# Mutating a minibinder against an archaeal DUF2283 domain-containing protein

Target sequence: MPNFNFSYDKENDDLFLFKPKASSKGSIELGNIILDFNTKKEFVGMQVMDASKFLCDLVKGSASEIRNILNNLTSCKIDTKVRGNLLIIQFLLIANKKEIAPIITMPHIIESSPALAYA

Starting binder sequence: DKIYTKNDVKKTIEKLEEMMKNEEFIKKVKEKVGDDYDEILELMKKLKEKIKNLKEDEKLEKELNELFEKFFKIYRAVRVEFVKLKYENN

The site lies on the target's strands and adjoining loops, where hydrophobic Phe16, Phe18 and Met49 sit among polar and acidic residues. The 90-residue binder approaches mainly through helix 4, assisted by helix 1. All structures and binding outcomes here are computed rather than measured. Each step mutates the working design, the best binder so far.

## Step 1: glutamine in place of Tyr87

Binder Tyr87, in helix 4, rests against target Asn5, Phe6 and Phe18 and hydrogen-bonds to the Phe6 backbone. If glutamine is introduced, the predicted verdict is severe impairment. No reliable pose emerges, perhaps because this arrangement needs the ring's packing.

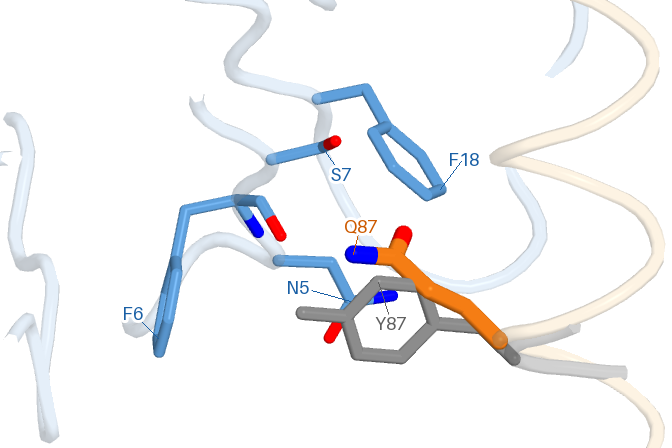
Glutamine (orange) in place of Tyr87 (gray), overlaid on the earlier pose, with target Asn5, Phe6 and Phe18 (blue). Only one of the repeated predictions is pictured each time, with dashes for its possible hydrogen bonds; the text counts only contacts that most of the models share.

## Step 2: leucine in place of Val83

Binder Val83, in helix 4, touches target Ser7, Phe16 and Phe18. With leucine, predicted binding deteriorates sharply. The binder cannot be placed confidently, suggesting little room for a longer side chain.

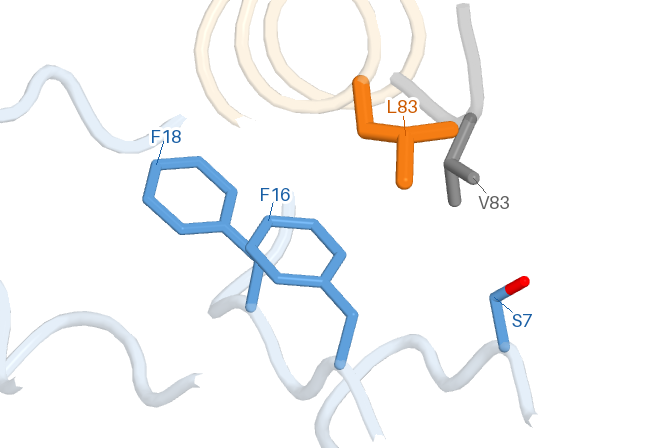
Leucine in place of Val83, with target Ser7, Phe16 and Phe18.

## Step 3: arginine in place of Asp8, tyrosine in place of Thr12, glutamine in place of Tyr87

In binder helix 1, Asp8 has no steady partner and Thr12 grazes target Asn12; binder Tyr87 sits as before. When these mutations are introduced, predicted binding is improved, and all three enter the working design.

The pose shifts. Binder Arg8 forms a salt bridge with target Asp50, while Tyr12 packs against target Asn12 and Asp14, hydrogen-bonding to the latter. Gln87 keeps the backbone bond, and binder Arg76 gains a salt bridge to target Asp36. Since glutamine alone was harmful, the helix 1 mutations probably compensate, though their shares are unresolved.

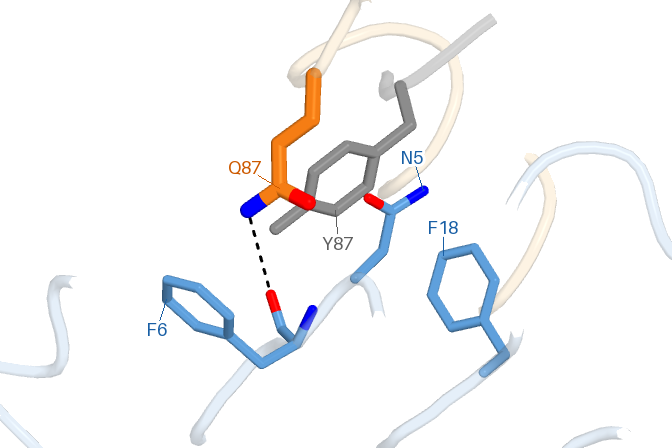
Glutamine in place of Tyr87, with target Asn5, Phe6 and Phe18.

## Step 4: methionine in place of Tyr12, glutamine in place of Arg79, tyrosine in place of Val83

Binder Tyr12 bonds to target Asp14. In helix 4, Arg79 engages target Ser7, Asp9 and Phe16, and Val83 touches target Ser7 and Phe18. The predicted verdict is severe impairment, with no dependable pose. Crowding at position 83 would fit step 2, but lost polar contacts could also contribute.

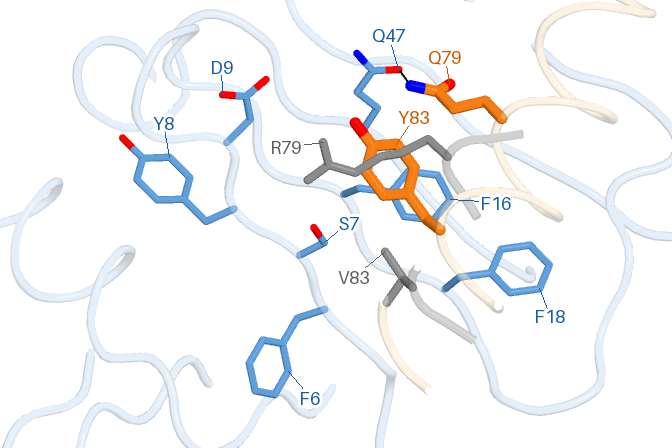
Glutamine in place of Arg79 and tyrosine in place of Val83, with target Ser7, Asp9, Phe16 and Phe18.

## Step 5: isoleucine in place of Val80

Binder Val80, in helix 4, leans on target Phe18. With isoleucine, predicted binding improves, and the mutation is kept. Ile80 reaches both target Phe16 and Phe18, so its extra carbon probably fills space beside these rings.

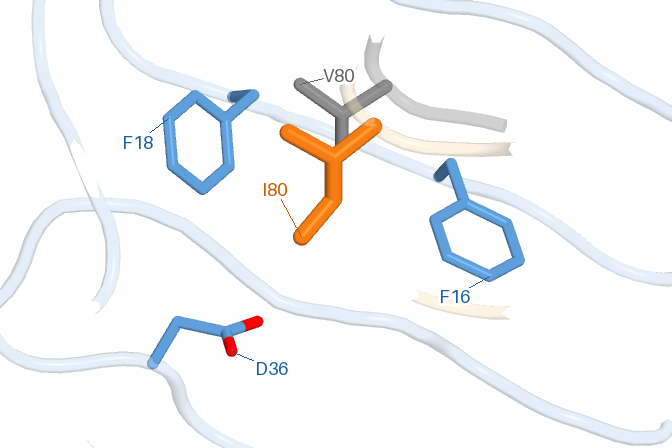
Isoleucine in place of Val80, with target Phe16 and Phe18.

## Step 6: glutamine in place of Arg76, aspartate in place of Ile80, threonine in place of Lys84

Along binder helix 4, Arg76 meets target Ile34, Asp36 and Gln47, Ile80 covers the two phenylalanines, and Lys84 meets target Phe18 and Ala22. When all three change, predicted binding is greatly weakened. No convincing pose remains; putting aspartate's charge against aromatic rings is one plausible cause.

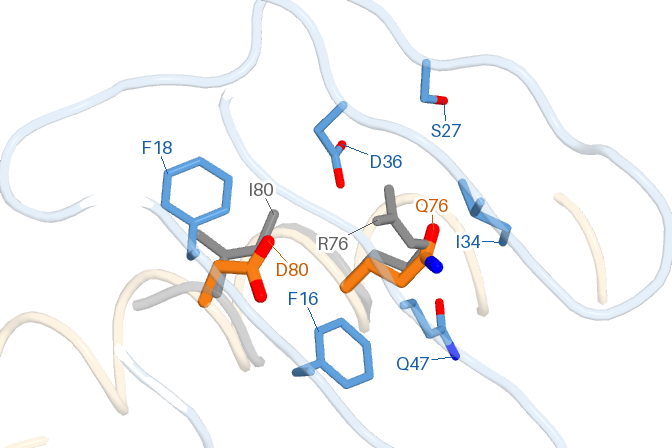
Glutamine in place of Arg76 and aspartate in place of Ile80, overlaid on the earlier pose, with target Phe16, Phe18 and Asp36.

## Step 7: asparagine in place of Arg76

Binder Arg76 lies against target Ile34, pairs with Asp36 and hydrogen-bonds to Gln47. If asparagine is introduced, the predicted verdict is impairment. Asn76 touches target Ser27 in a shifted pose, and binder Arg8 trades target Asp50 for Glu29. Arginine's reach and charge probably help position the helix.

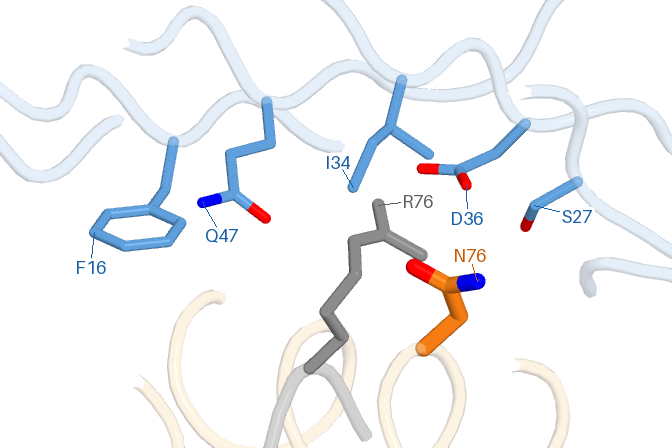
Asparagine in place of Arg76, with target Ser27, Ile34, Asp36 and Gln47.

## Step 8: methionine in place of Phe72

Binder Phe72, in helix 4, packs against target Met49. With methionine, predicted binding stays about the same, and phenylalanine is retained. Met72 only brushes target Gln47 and Met49, but a new salt bridge from binder Lys2 to target Asp50 may offset the looser fit.

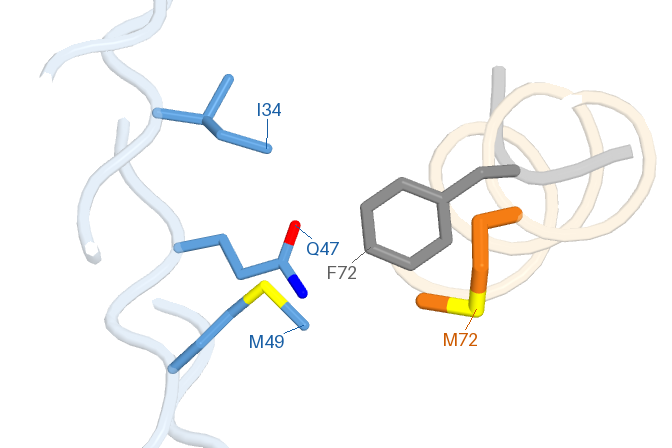
Methionine in place of Phe72, with target Gln47 and Met49.

## Step 9: tyrosine in place of Arg79

Binder Arg79 hydrogen-bonds to target Ser7 and touches Phe16, having lost its salt bridge to target Asp9 in step 5. When tyrosine is introduced, predicted binding is improved, and the mutation is carried forward. Tyr79 keeps the hydrogen bond while packing against target Ser7, Asp9 and Phe16. A rigid ring with a hydroxyl seems to suit this partly polar surface.

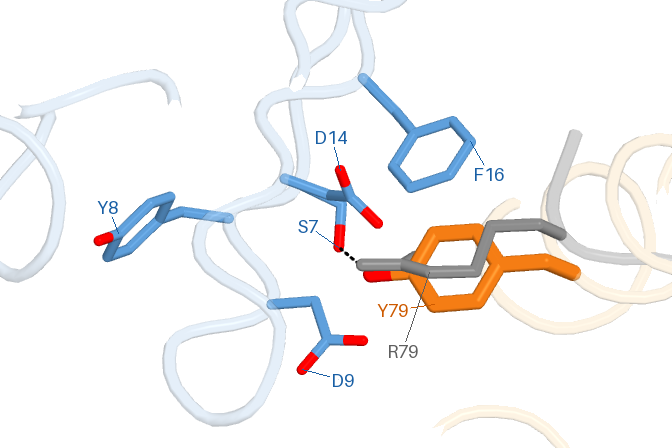
Tyrosine in place of Arg79, with target Ser7, Asp9 and Phe16.

## Step 10: serine in place of Asp57

Asp57, in a binder loop, has no lasting target contact. For serine, the predicted verdict is essentially no change, so aspartate stays. Serine finds no partner either, as expected away from the interface.

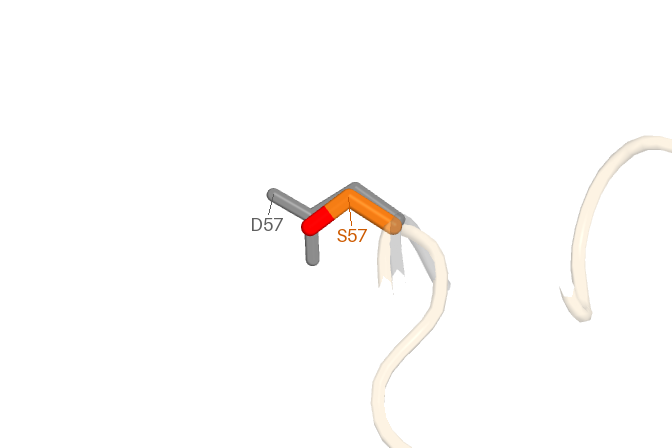
Serine in place of Asp57, with no target residue close enough to draw.

## Step 11: asparagine in place of Tyr12

Binder Tyr12 rests on target Asn12 and Asp14 and hydrogen-bonds to the latter. With asparagine, predicted binding deteriorates. The new residue merely grazes target Asn12, and binder Lys2 and Arg8 lose their salt bridges to target Asp50. Tyrosine's bulk may therefore also support neighboring contacts.

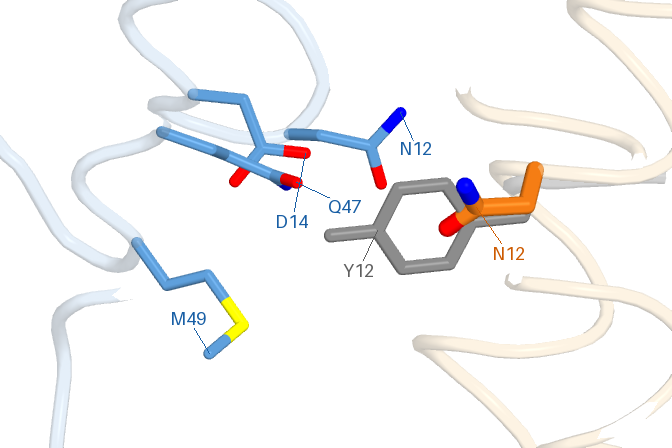
Asparagine in place of binder Tyr12, with target Asn12 and Asp14.

## Step 12: serine in place of Lys11

Binder Lys11, in helix 1, skims target Glu11 and Asn12. When serine is introduced, predicted binding is left essentially unchanged, and lysine stays. Serine hydrogen-bonds to target Asn12, but such a bond may gain little over bonding to water.

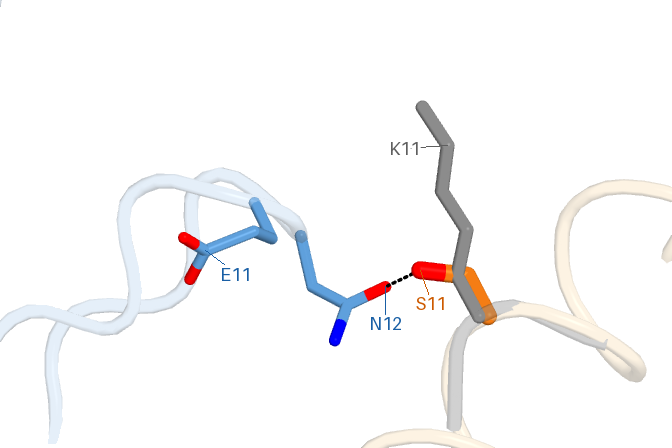
Serine in place of binder Lys11, with target Glu11 and Asn12.

## Step 13: glutamine in place of Lys11, asparagine in place of Phe72, tyrosine in place of Lys84

Binder Lys11 makes only glancing contacts, Phe72 touches target Met49, and Lys84 meets target Phe18 and the Ala22 backbone. If all three change, the predicted verdict is impairment. Gln11 remains peripheral, Asn72 exchanges its packing for a hydrogen bond to target Gln47, and Tyr84 keeps only target Phe18. Binder Lys15 also loses its salt bridges, so several losses may add up.

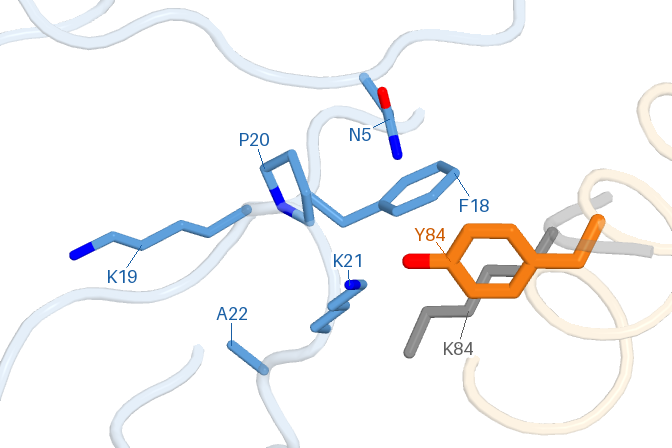
Tyrosine in place of Lys84, with target Phe18 and Ala22.

## Step 14: tryptophan in place of Tyr79

Binder Tyr79 sits against target Ser7, Asp9 and Phe16. With tryptophan, predicted binding deteriorates sharply. Trp79 keeps those contacts and adds target Asp14 and Gln47, so its own contacts do not explain the result. The larger ring may disturb the fit elsewhere: binder Lys15 loses its salt bridges and Gln87 its bond to target Phe6.

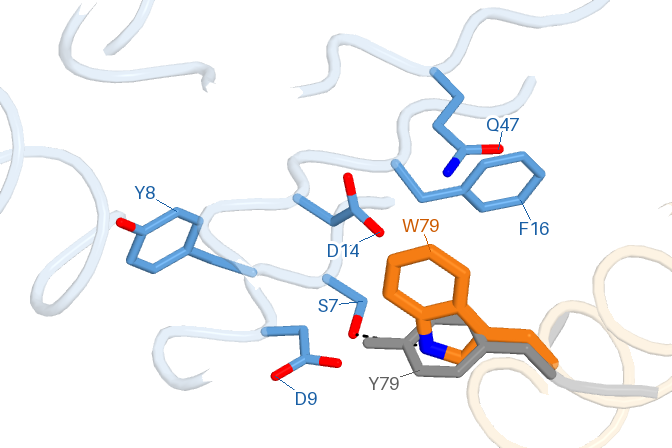
Tryptophan in place of Tyr79, with target Ser7, Asp9, Asp14, Phe16 and Gln47.

## Step 15: glutamine in place of Lys15, leucine in place of Ile80, tyrosine in place of Val83

Binder Lys15, in helix 1, pairs with target Asp9 and Glu11, while Ile80 and Val83 together cover target Ser7, Phe16 and Phe18. When these mutations are introduced, predicted binding is greatly weakened. Leu80 retains both phenylalanines, but Gln15 forms no salt bridges and Tyr83 scarcely meets target Ser7. Either loss could matter.

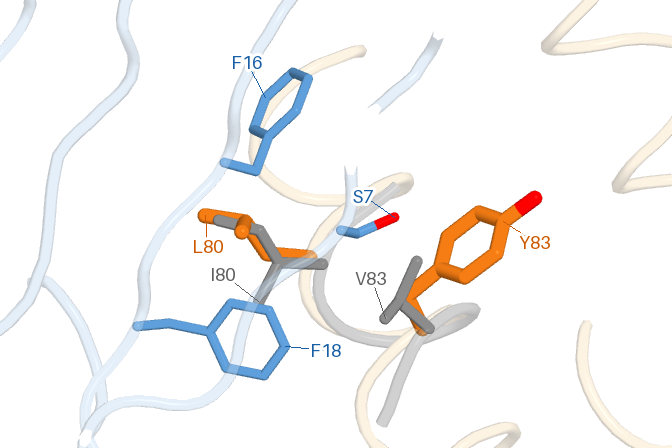
Leucine in place of Ile80 and tyrosine in place of Val83, with target Ser7, Phe16 and Phe18.

## Step 16: leucine in place of Phe72, arginine in place of Tyr79, phenylalanine in place of Gln87

Binder Phe72 touches target Met49, Tyr79 covers target Ser7, Asp9 and Phe16, and Gln87 hydrogen-bonds to target Asn5 and Phe6. The predicted verdict is impairment. Leu72 and Arg79 pack less extensively, and Phe87 replaces hydrogen bonds with packing. Reversing step 9 probably contributes.

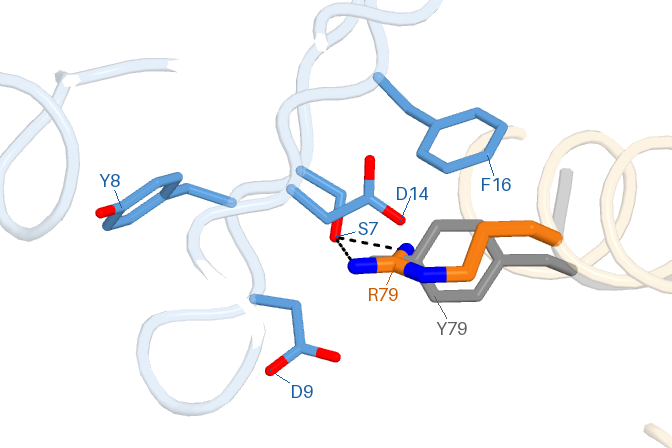
Arginine in place of Tyr79, with target Ser7, Asp9 and Phe16.

## Step 17: alanine in place of Lys84

Binder Lys84 lies along target Phe18 and hydrogen-bonds to the Ala22 backbone. With alanine, predicted binding holds roughly steady, and lysine is retained. Alanine hardly reaches target Phe18, suggesting that lysine's contacts contribute little.

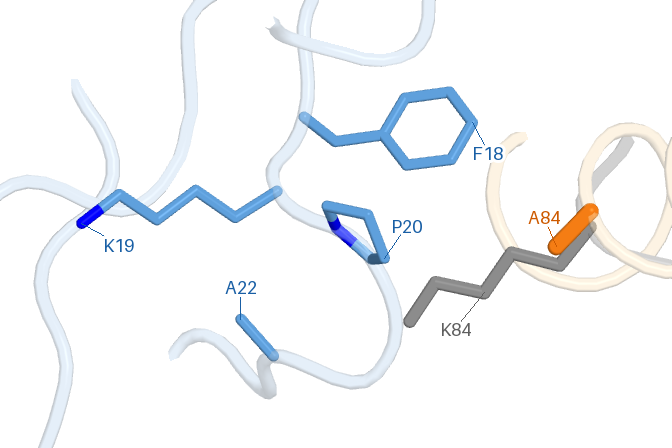
Alanine in place of Lys84, with target Phe18 and Ala22.

## Step 18: glutamate in place of Tyr4, serine in place of Arg8, alanine in place of Tyr12

Tyr4, in a binder loop, touches target Met49, Arg8 pairs with target Asp50, and Tyr12 engages target Asn12 and Asp14. When all three change, predicted binding is greatly weakened. No trustworthy pose emerges, plausibly because packing and charge pairing are removed together.

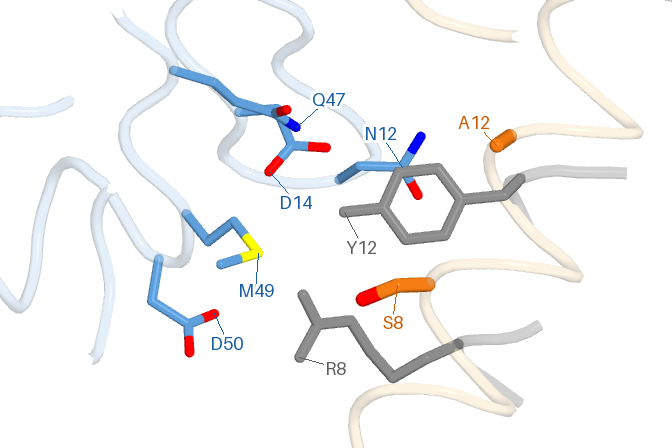
Alanine in place of Tyr12 and serine in place of Arg8, with target Asn12, Asp14 and Asp50.

## The resulting design

The best design carries Arg8, Tyr12 and Gln87 from step 3, Ile80 from step 5 and Tyr79 from step 9. It is predicted to bind far better than the start, through a confidently modelled interface.

Final binder sequence: DKIYTKNRVKKYIEKLEEMMKNEEFIKKVKEKVGDDYDEILELMKKLKEKIKNLKEDEKLEKELNELFEKFFKIYRAVYIEFVKLKQENN

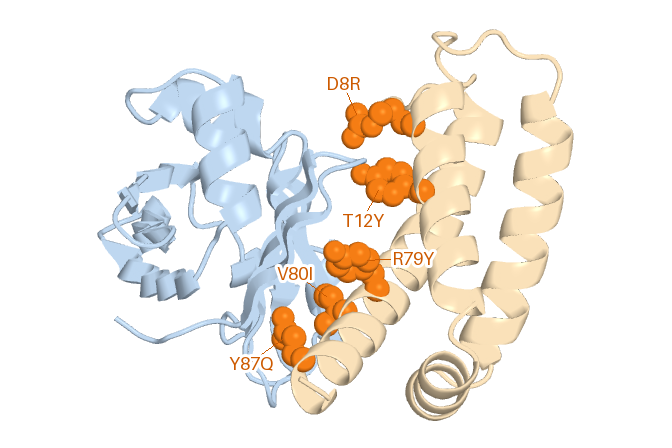
The final complex, with the target pale blue, the binder pale orange and side chains that differ from the start as orange spheres.

## What this target wants

On binder helix 4, the predictions favor closely sized side chains over target Phe16 and Phe18: tyrosine at 79, isoleucine at 80 and valine at 83. They also favor long, positive Arg76 facing target Asp36. Binder Gln87 offers hydrogen bonds, but is tolerated here only after the helix 1 mutations.

On helix 1, they favor tyrosine at 12 beside target Asp14. Positive residues at binder positions 8 and 15 appear to suit the target's acidic groups, although neither position is tested alone. Binder positions 11, 57, 72 and 84 each tolerate the single substitution tried.

The predictions argue against enlarging Val83, putting tryptophan at 79, or shortening Tyr12 or Arg76 to asparagine, and less certainly against a negative charge at 80. They favor a side chain that fits while preserving its neighbors' interactions over one that simply touches more of the target.